Student: A lone phenylalanine sits among lysines and glutamines at this site on a bacterial SIS domain-containing protein.

The target is: MLTQRNHKLKSKTQIVGPYLNNGIPNVLDFLKFSKINDCFFSNYFEKLNSKILDVNDKQLFAAIQLILKTNQNKKKLMIFGNGGSAAIASHIAVDFTKAVRIRATNYNEADLITCLSNDFGYQYWVSQAIEFYADKGDIIILISSSGTSSNIINGAKKANEMGLKVISFTGFKKDSEVSKNSNLNFWVDSNEYNIIEMAHHVWLVSIIDYIEELKLQK

The starting 65-residue minibinder is: GDDDEDDELKDMIIKAINIMKSGDDDDEDEAWDFMLKIANNSDFFDDEENAELFDELLELFAKRR

Predicted starting complex, target first:
């Protein structure tokens, strides 16, 4: 056993990534890591860009046509997601409504979520919100990176029962339960949540920007 | 894509085009369902003729009120 009093302390390299056993990395950890991974960010951005470019523009145009028809019929978009996808849903609803005057809303309010979750179960709060707030002819947009979140799956099934079209944004396994219950599915071939969520957000914003371009050319 | 699946999707496009050209509103929901199902099959569009048929279908939807 090492004695502390007369022992020359040797530096011990910890071979763990950002999940250090004793907490937050220090400056020495950063310096060692940065020397080994000088291309980390360029590789990260290239990977993200690759996933964004995989989308088929025919699929994007199909979504745009459906969204424009829904708005022409004076119906709305209802947008749902969990976690980072909830944040995407919230702001995309604002952008559709504000930028291109297409009514879109999400239901990411704590009192609604906790009330519906407490009364009906968390796995049913999205389906219950659809049942309470959807009109015939509305579209449901579902954002679920895994495609396996029970509240999102049940939302897709409820929309189908009500005859509503479903556009979904998924990743991981291509033939997920969410995608199987969708009329149109945008799939990111990735197992990395942050890459998937960023690609979903980019595609949704690109749809909005395309519609805004159409308005400007009128 | 499977050759049999591609033929089925091409039949769907042709049917959807005919529905949209007819102007019969009763069948329009079926044409939407075909269009959306075809749009989910991105490999189908690797064939330029299939992509051109789908562009015709999209144009017909855009012309309807």
């Amino acid at each position: 056993m090492l004695t502390q009093r007369n022992h020359k302390l040797k530096s011990k390299t910890q071979i763990v990534g950002p999940y250090l056993n004793n907490g937050i990395p220090n400056v020495l950890d950063f310096l060692k890591f940065s020397k080994i991974n000088d291309c980390f960010f360029s590789n990260y951005f290239e990977k993200l860009n690759s996933k964004i470019l995989d989308v088929n523009d025919k699929q994007l145009f199909a979504a745009i046509q459906l969204i424009l028809k829904t708005n022409q019929n004076k119906k709305k978009l209802m947008i749902f997601g969990n976690g980072g996808s909830a944040a995407i849903a919230s702001h995309i609803a604002v952008d559709f409504t504000k930028a291109v005057r297409i009514r879109a809303t999400n239901y990411n309010e704590a009192d609604l979520i906790t009330c519906l979750s407490n009364d009906f179960g968390y796995q049913y709060w999205v389906s219950q919100a659809i049942e309470f707030y959807a009109d015939k002819g509305d579209i449901i947009i579902l954002i679920s990176s895994s495609g396996t979140s029970s509240n999102i799956i049940n939302g897709a099934k409820k929309a189908n029962e009500m005859g509503l079209k479903v556009i979904s944004f998924t990743g991981f396994k291509k033939d997920s339960e969410v995608s199987k219950n969708s009329n149109l599915n945008f799939w990111v071939d990735s197992n990395e949540y942050n890459i998937i969520e960023m690609a979903h957000h980019v595609w949704l914003v690109s749809i909005i920007d395309y519609i805004e371009e159409l308005k400007l050319q009128k | 894509g499977d050759d049999d699946e591609d033929d089925e999707l091409k039949d769907m496009i042709i049917k959807a085009i005919n529905i949209m050209k007819s102007g019969d509103d009763d069948d329009e929901d079926e044409a939407w369902d075909f269009m959306l199902k075809i749009a989910n099959n991105s490999d189908f569009f690797d064939d330029e003729e299939n992509a051109e048929l789908f562009d015709e279908l999209l144009e017909l939807f855009a012309k309807r009120r």

Tutor: Every structure and binding outcome here comes from prediction, not measurement.

Student: The binder's terminal Arg65 grazes target Lys69 and Gln72. Does Arg65Leu weaken or strengthen the association?

Tutor: It is predicted to strengthen it, and this mutant becomes the parent. Leucine rests against target Gln65, Leu68 and Lys69, probably suiting their hydrocarbon portions while removing a positive charge near the lysine.

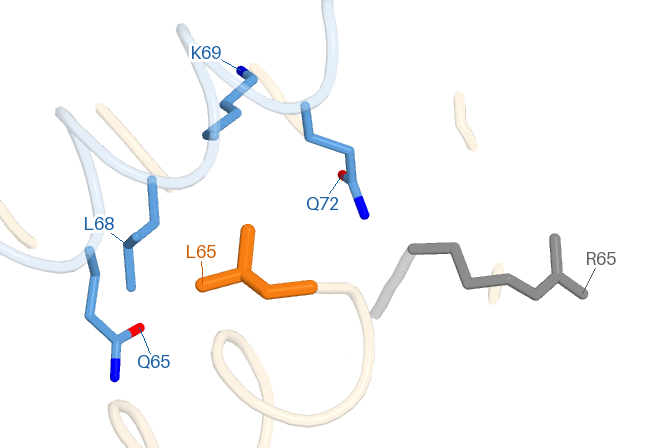
Arg65Leu, old side chain gray and new orange, with target Gln65, Leu68, Lys69 and Gln72 in blue. These views use one predicted model apiece and draw its polar contacts as dashes; the text goes by what most predictions agree on, which may be fewer bonds.

Student: Is Glu28Trp+Phe45Trp+Leu58Asn+Phe61Tyr expected to keep, gain or lose binding? Binder Phe45 meets target Lys58, and binder Leu58 meets target Phe61 and Gln65; the other two make only faint contact.

Tutor: It is likely to lose a great deal. No reliable pose emerges, so contacts cannot identify the cause.

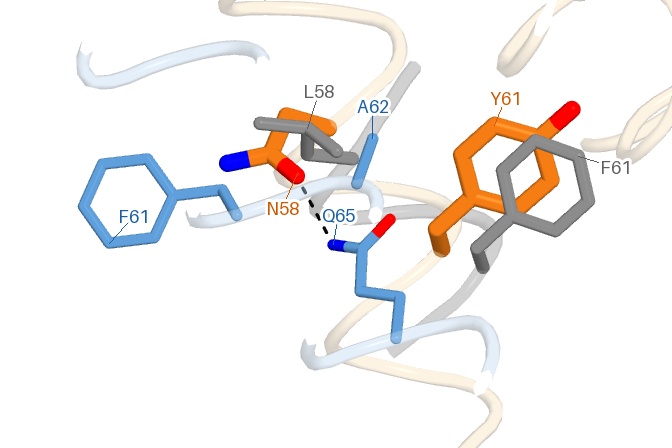
Leu58Asn+Phe61Tyr with target Phe61, Ala62 and Gln65.

Student: Does Phe45Leu alone, removing the ring against target Lys58, weaken the interaction?

Tutor: No, the modelled interaction is essentially unaffected, and the parent stays. Leucine only brushes target Asn56 and Lys58, so the ring seems dispensable.

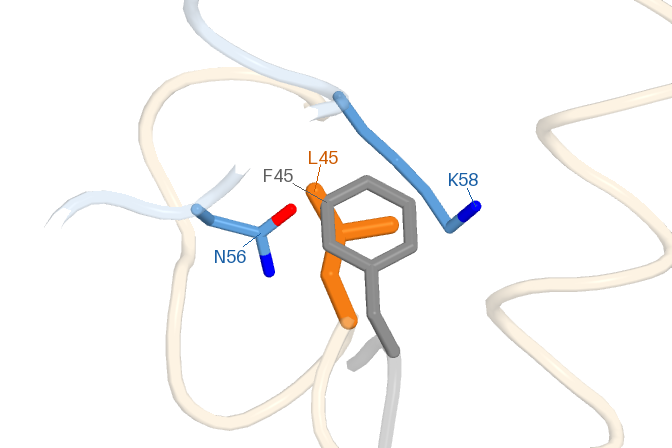
Phe45Leu beside target Asn56 and Lys58.

Student: How does binding shift, if at all, with Ser42Lys+Phe45Leu+Phe61Ile? Binder Ser42 and Phe61 scarcely reach target Asn56 and Gln65, respectively.

Tutor: Predicted binding shifts upward, giving a new parent. Lysine forms a salt bridge with target Asp54 and lies along Val55, Asn56 and Gln59. Leucine makes a backbone hydrogen bond to target Asn56, and isoleucine meets target Gln65. The charge pair plausibly helps, but its contribution is not isolated.

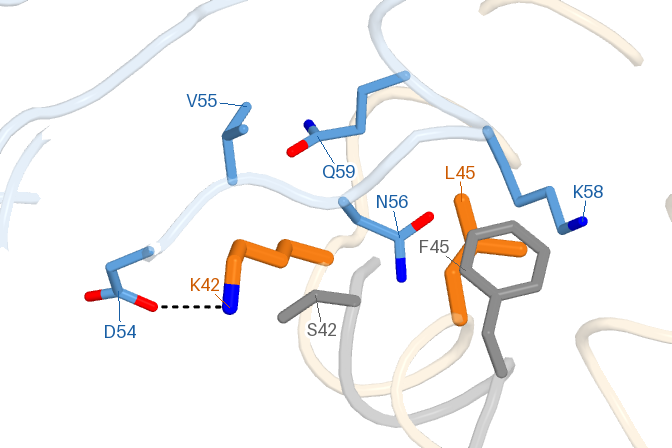
Ser42Lys+Phe45Leu with target Asp54, Val55, Asn56, Lys58 and Gln59.

Student: Does Ala39Gln+Asn40Tyr+Leu45Tyr+Phe54Trp weaken or strengthen the association? In order, the old residues contact target Gln59, Asn185, Asn56 and Lys58.

Tutor: It weakens it greatly in the prediction. The glutamine and binder Tyr40 make hydrogen bonds, but the pose shifts and binder Trp32 leaves target Gln65 and Lys69. Four larger side chains may not fit the earlier arrangement.

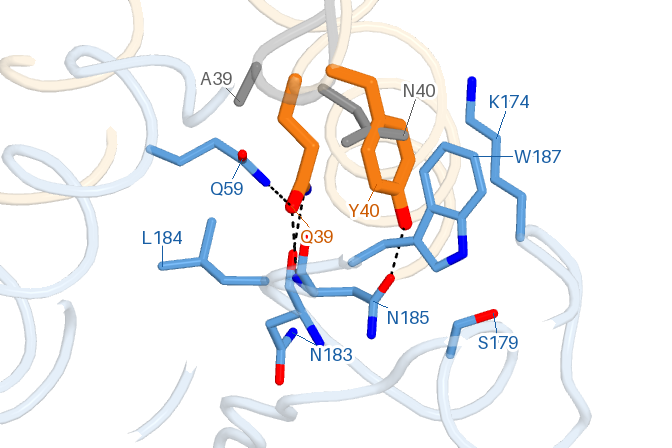
Ala39Gln+Asn40Tyr with target residues including Gln59, Lys174 and Asn185.

Student: Should Asn40Gln+Asp46Glu+Asp55Glu+Ala62Gln keep, gain or lose binding? The asparagine bonds to the backbone of target Asn185, the aspartates engage target Asn56 and Lys58, and alanine grazes target Gln65.

Tutor: It is likely to lose binding. Both glutamines make hydrogen bonds, but the glutamates give up the bond to target Asn56 and the salt bridge to Lys58. Reach may matter as well as charge.

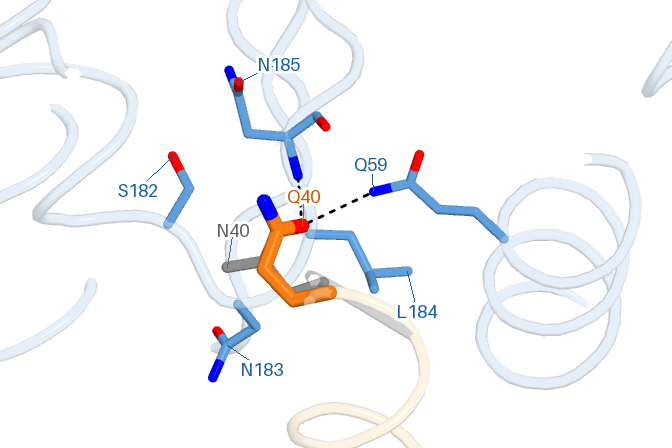
Asn40Gln with target Gln59, Asn183, Leu184 and Asn185.

Student: Binder Leu65 touches target Gln65, Leu68 and Lys69. Does Leu65Val weaken the interaction?

Tutor: No, the computed interaction hardly changes, and leucine stays. Valine still reaches target Leu68 and Lys69, which apparently suffices.

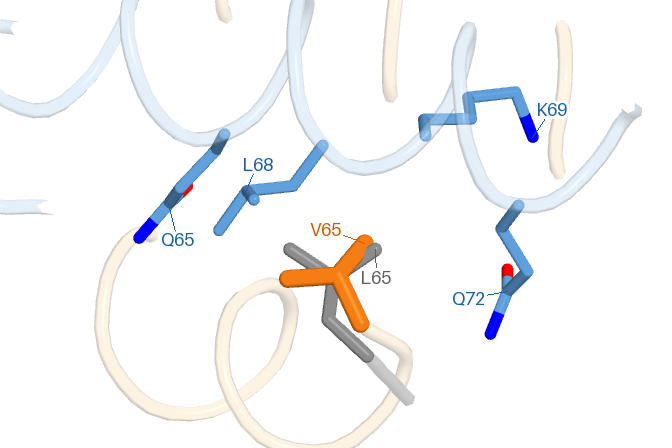
Leu65Val with target Gln65, Leu68, Lys69 and Gln72.

Student: How does binding shift with Lys10Arg+Leu36Phe+Ile38Leu+Leu65Ser? Besides that terminal leucine, it replaces binder Leu36, against target Leu66 and Lys165, and two residues without lasting contacts.

Tutor: Predicted binding shifts downward. Phenylalanine adds target Asn183 and Leu184, but serine only skims target Lys69 and Gln72. Losing the nonpolar terminal contact is a plausible cause, though untested alone.

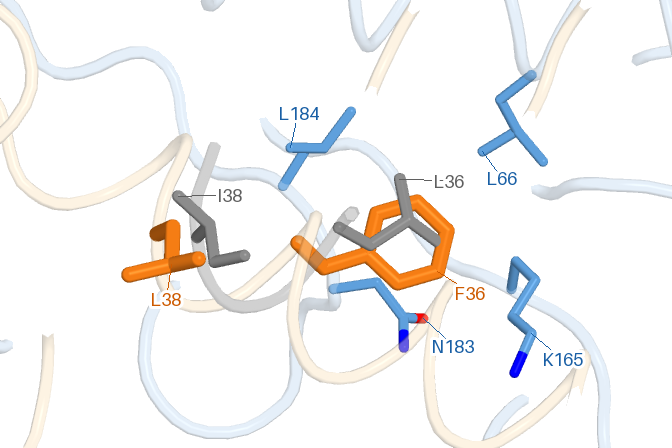
Leu36Phe+Ile38Leu with target Leu66, Lys165, Asn183 and Leu184.

Student: Would Asp4Glu+Trp32Met+Met35Gln keep, gain or lose binding? The tryptophan covers target Gln65, Leu66 and Lys69, the methionine touches target Ala62, and the aspartate has no steady partner.

Tutor: It is likely to keep it, leaving the parent unchanged. Binder Met32 retains target Gln65 and Lys69, while the glutamine hydrogen-bonds to target Gln65, perhaps offsetting the lost ring.

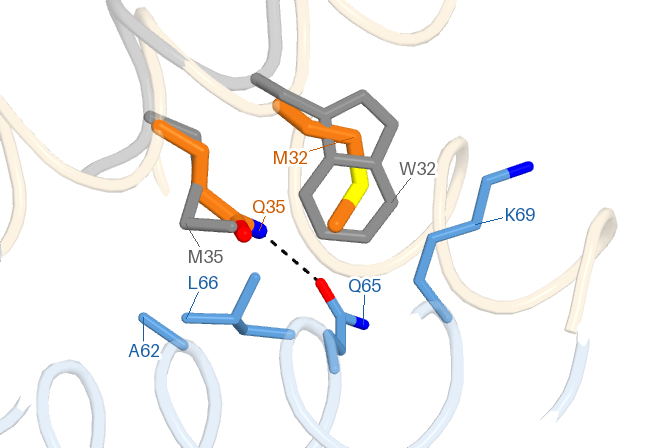
Trp32Met+Met35Gln with target Ala62, Gln65, Leu66 and Lys69.

Student: Binder Ala51 sits against target Lys58. Does Ala51Met weaken the interaction?

Tutor: Yes, the modelled interaction weakens. Methionine meets the same lysine, but binder Lys42 slips off target Val55 and Asn56. The added bulk may nudge the neighbouring helix.

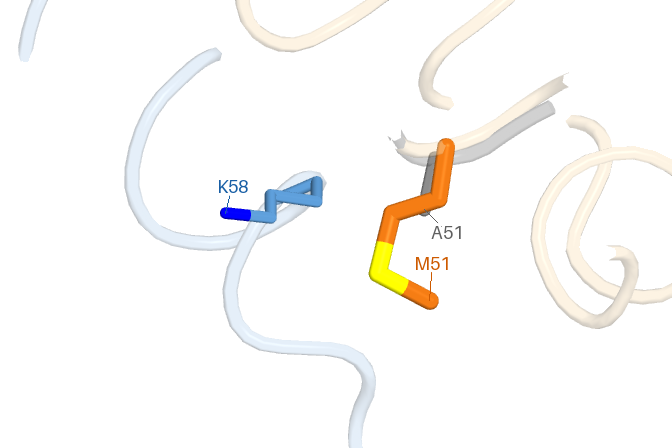
Ala51Met beside target Lys58.

Student: Does binding shift with Trp32Met+Met35Gln+Asp43Glu+Glu52Lys? Beyond the pair just discussed, binder Asp43 forms a salt bridge with target Lys174, while binder Glu52 has no stable contact.

Tutor: No shift is predicted, so the parent stands. Binder Met32 and Gln35 behave as before. The bridge to target Lys174 disappears, suggesting it is expendable.

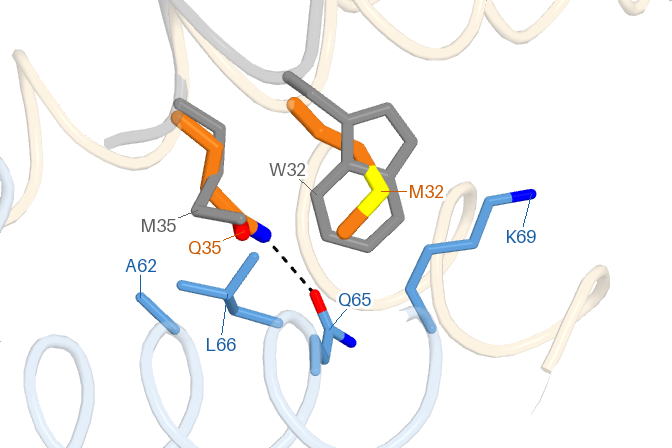
Trp32Met+Met35Gln beside target Ala62, Gln65, Leu66 and Lys69.

Student: Binder Ala62 just reaches target Gln65. Does Ala62Val weaken or strengthen the association?

Tutor: It is predicted to weaken it. Valine presses against that glutamine, but binder Leu58 loses its backbone bond there and binder Leu65 leaves target Leu68. Crowding seems likely, and would fit the earlier mutant containing Ala62Gln.

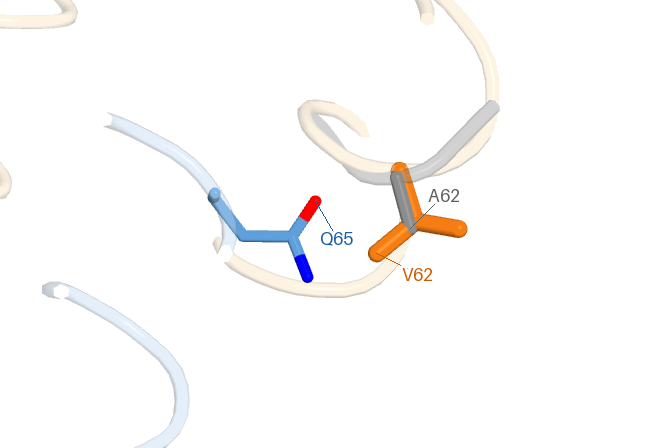
Ala62Val beside target Gln65.

Student: Binder Leu45 bonds through its backbone to target Asn56. Should Leu45Asn keep, gain or lose binding?

Tutor: It is likely to lose binding. Asparagine meets target Lys58 instead, and binder Lys42 loses its bridge to target Asp54. A nonpolar side chain may help position this short helix.

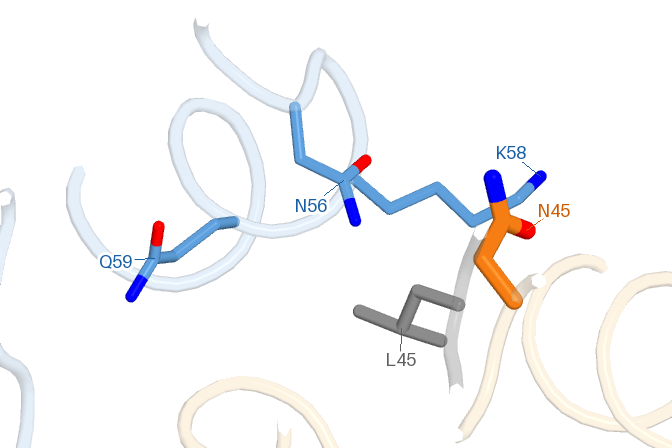
Leu45Asn with target Asn56, Lys58 and Gln59.

Student: Does Lys21Glu+Trp32Met+Phe34Tyr+Ile38Val weaken the interaction? Only the tryptophan steadily touches the target, at Gln65, Leu66 and Lys69.

Tutor: No, the predicted interaction tightens, and this becomes the parent. Methionine lies against target Leu66 and Lys69, binder Glu28 replaces Asp29 as that lysine's partner, and binder Leu58 regains target Phe61. Similar changes accompany the neutral Trp32Met mutants, so contacts do not clearly explain the gain.

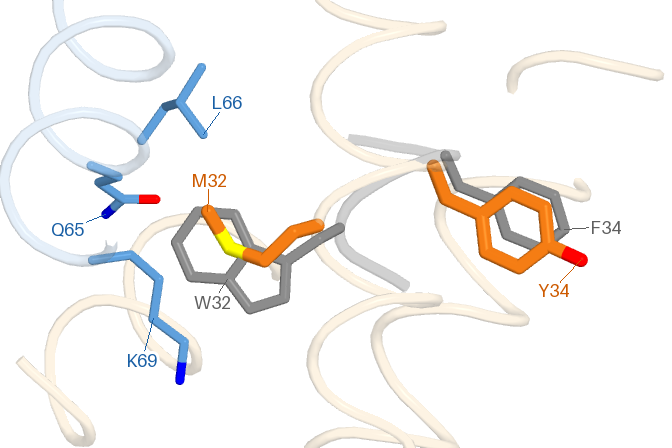
Trp32Met+Phe34Tyr with target Gln65, Leu66 and Lys69.

Student: How does binding shift with Leu36Ile+Ala39Gly+Asp46Asn+Phe54Trp? The leucine touches target Leu66, Lys165 and Leu184; the others meet target Gln59, Asn56 and Lys58, respectively.

Tutor: Computed binding shifts sharply downward, although most of those contacts survive. Glycine might loosen its helix, or tryptophan, now also against target Ala62, might crowd the interface.

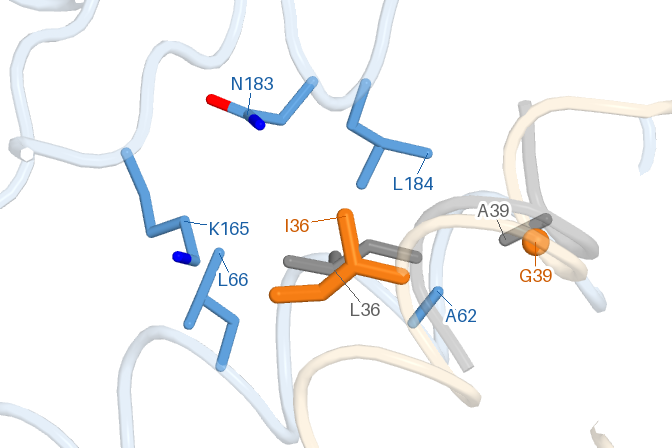
Leu36Ile+Ala39Gly with target Ala62, Leu66, Lys165, Asn183 and Leu184.

Student: Does Leu36Lys+Asp46Phe+Phe54Met weaken or strengthen the association? It again replaces partners of target Leu66, Asn56 and Lys58.

Tutor: It is predicted to weaken it severely, leaving no dependable pose. A lysine facing target Leu66 and Lys165 could be unfavorable, but that is conjecture.

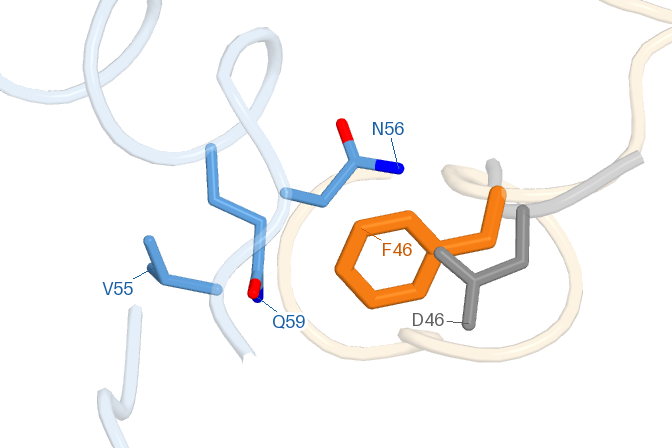
Asp46Phe, laid onto the parent's pose, with target Val55, Asn56 and Gln59.

Student: Would Glu28Asp+Lys42Met+Leu45Phe+Ile61Ala keep, gain or lose binding? The first two residues form salt bridges with target Lys69 and Asp54; the others contact target Asn56 and Gln65.

Tutor: A large loss is expected. Aspartate preserves its bridge, but methionine cannot form one, phenylalanine turns to target Lys58, and alanine hardly reaches target Gln65. Lost charge pairing and thinner packing may both contribute.

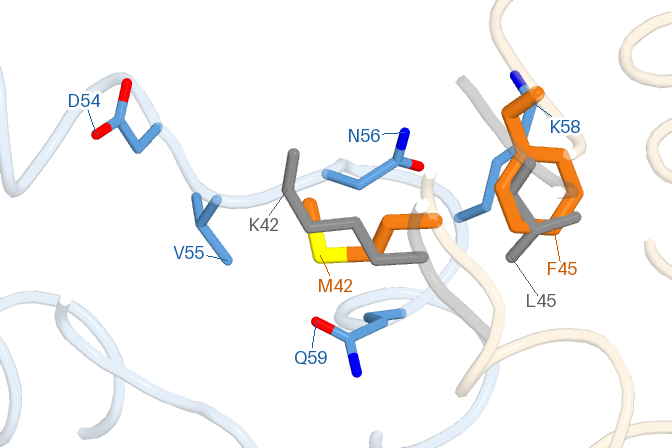
Lys42Met+Leu45Phe with target Asp54, Val55, Asn56, Lys58 and Gln59.

Student: Which design comes out best?

Tutor: The one carrying Arg65Leu, Ser42Lys+Phe45Leu+Phe61Ile and Lys21Glu+Trp32Met+Phe34Tyr+Ile38Val. Its interface is confidently modelled, and its predicted binding is far better than the starting design's.

Its sequence is: GDDDEDDELKDMIIKAINIMESGDDDDEDEAMDYMLKVANNKDFLDDEENAELFDELLELIAKRL

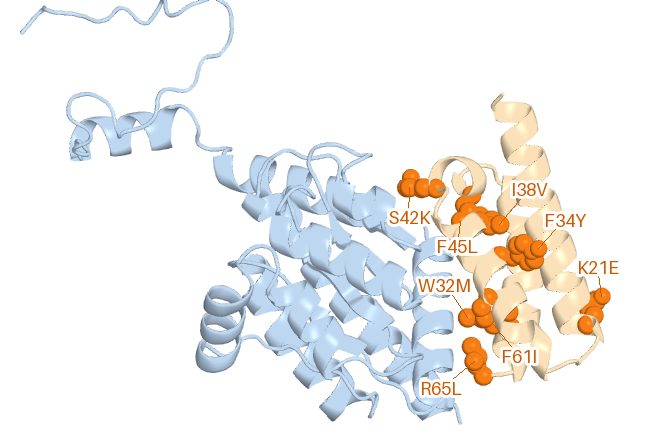
The final complex, target pale blue and binder pale orange, with side chains that differ from the start as orange spheres.

Student: What does this target want from a binder?

Tutor: The predictions favor nonpolar side chains along the target helix running from Lys58 to Gln72, supplied here by binder Met32, Met35, Leu36, Phe54, Leu58 and Ile61. The clearest case is binder position 65, where leucine or valine covers target Leu68 and Lys69.

Around that patch, they favor binder Lys42 opposite target Asp54, binder Asp55 opposite target Lys58, and short hydrogen-bonding side chains at binder positions 40 and 46, although this evidence comes from combined mutations. They disfavor enlarging binder Ala51 or Ala62, putting asparagine in place of its Leu45, and adding several bulky residues together, since a new contact can come at the expense of existing ones.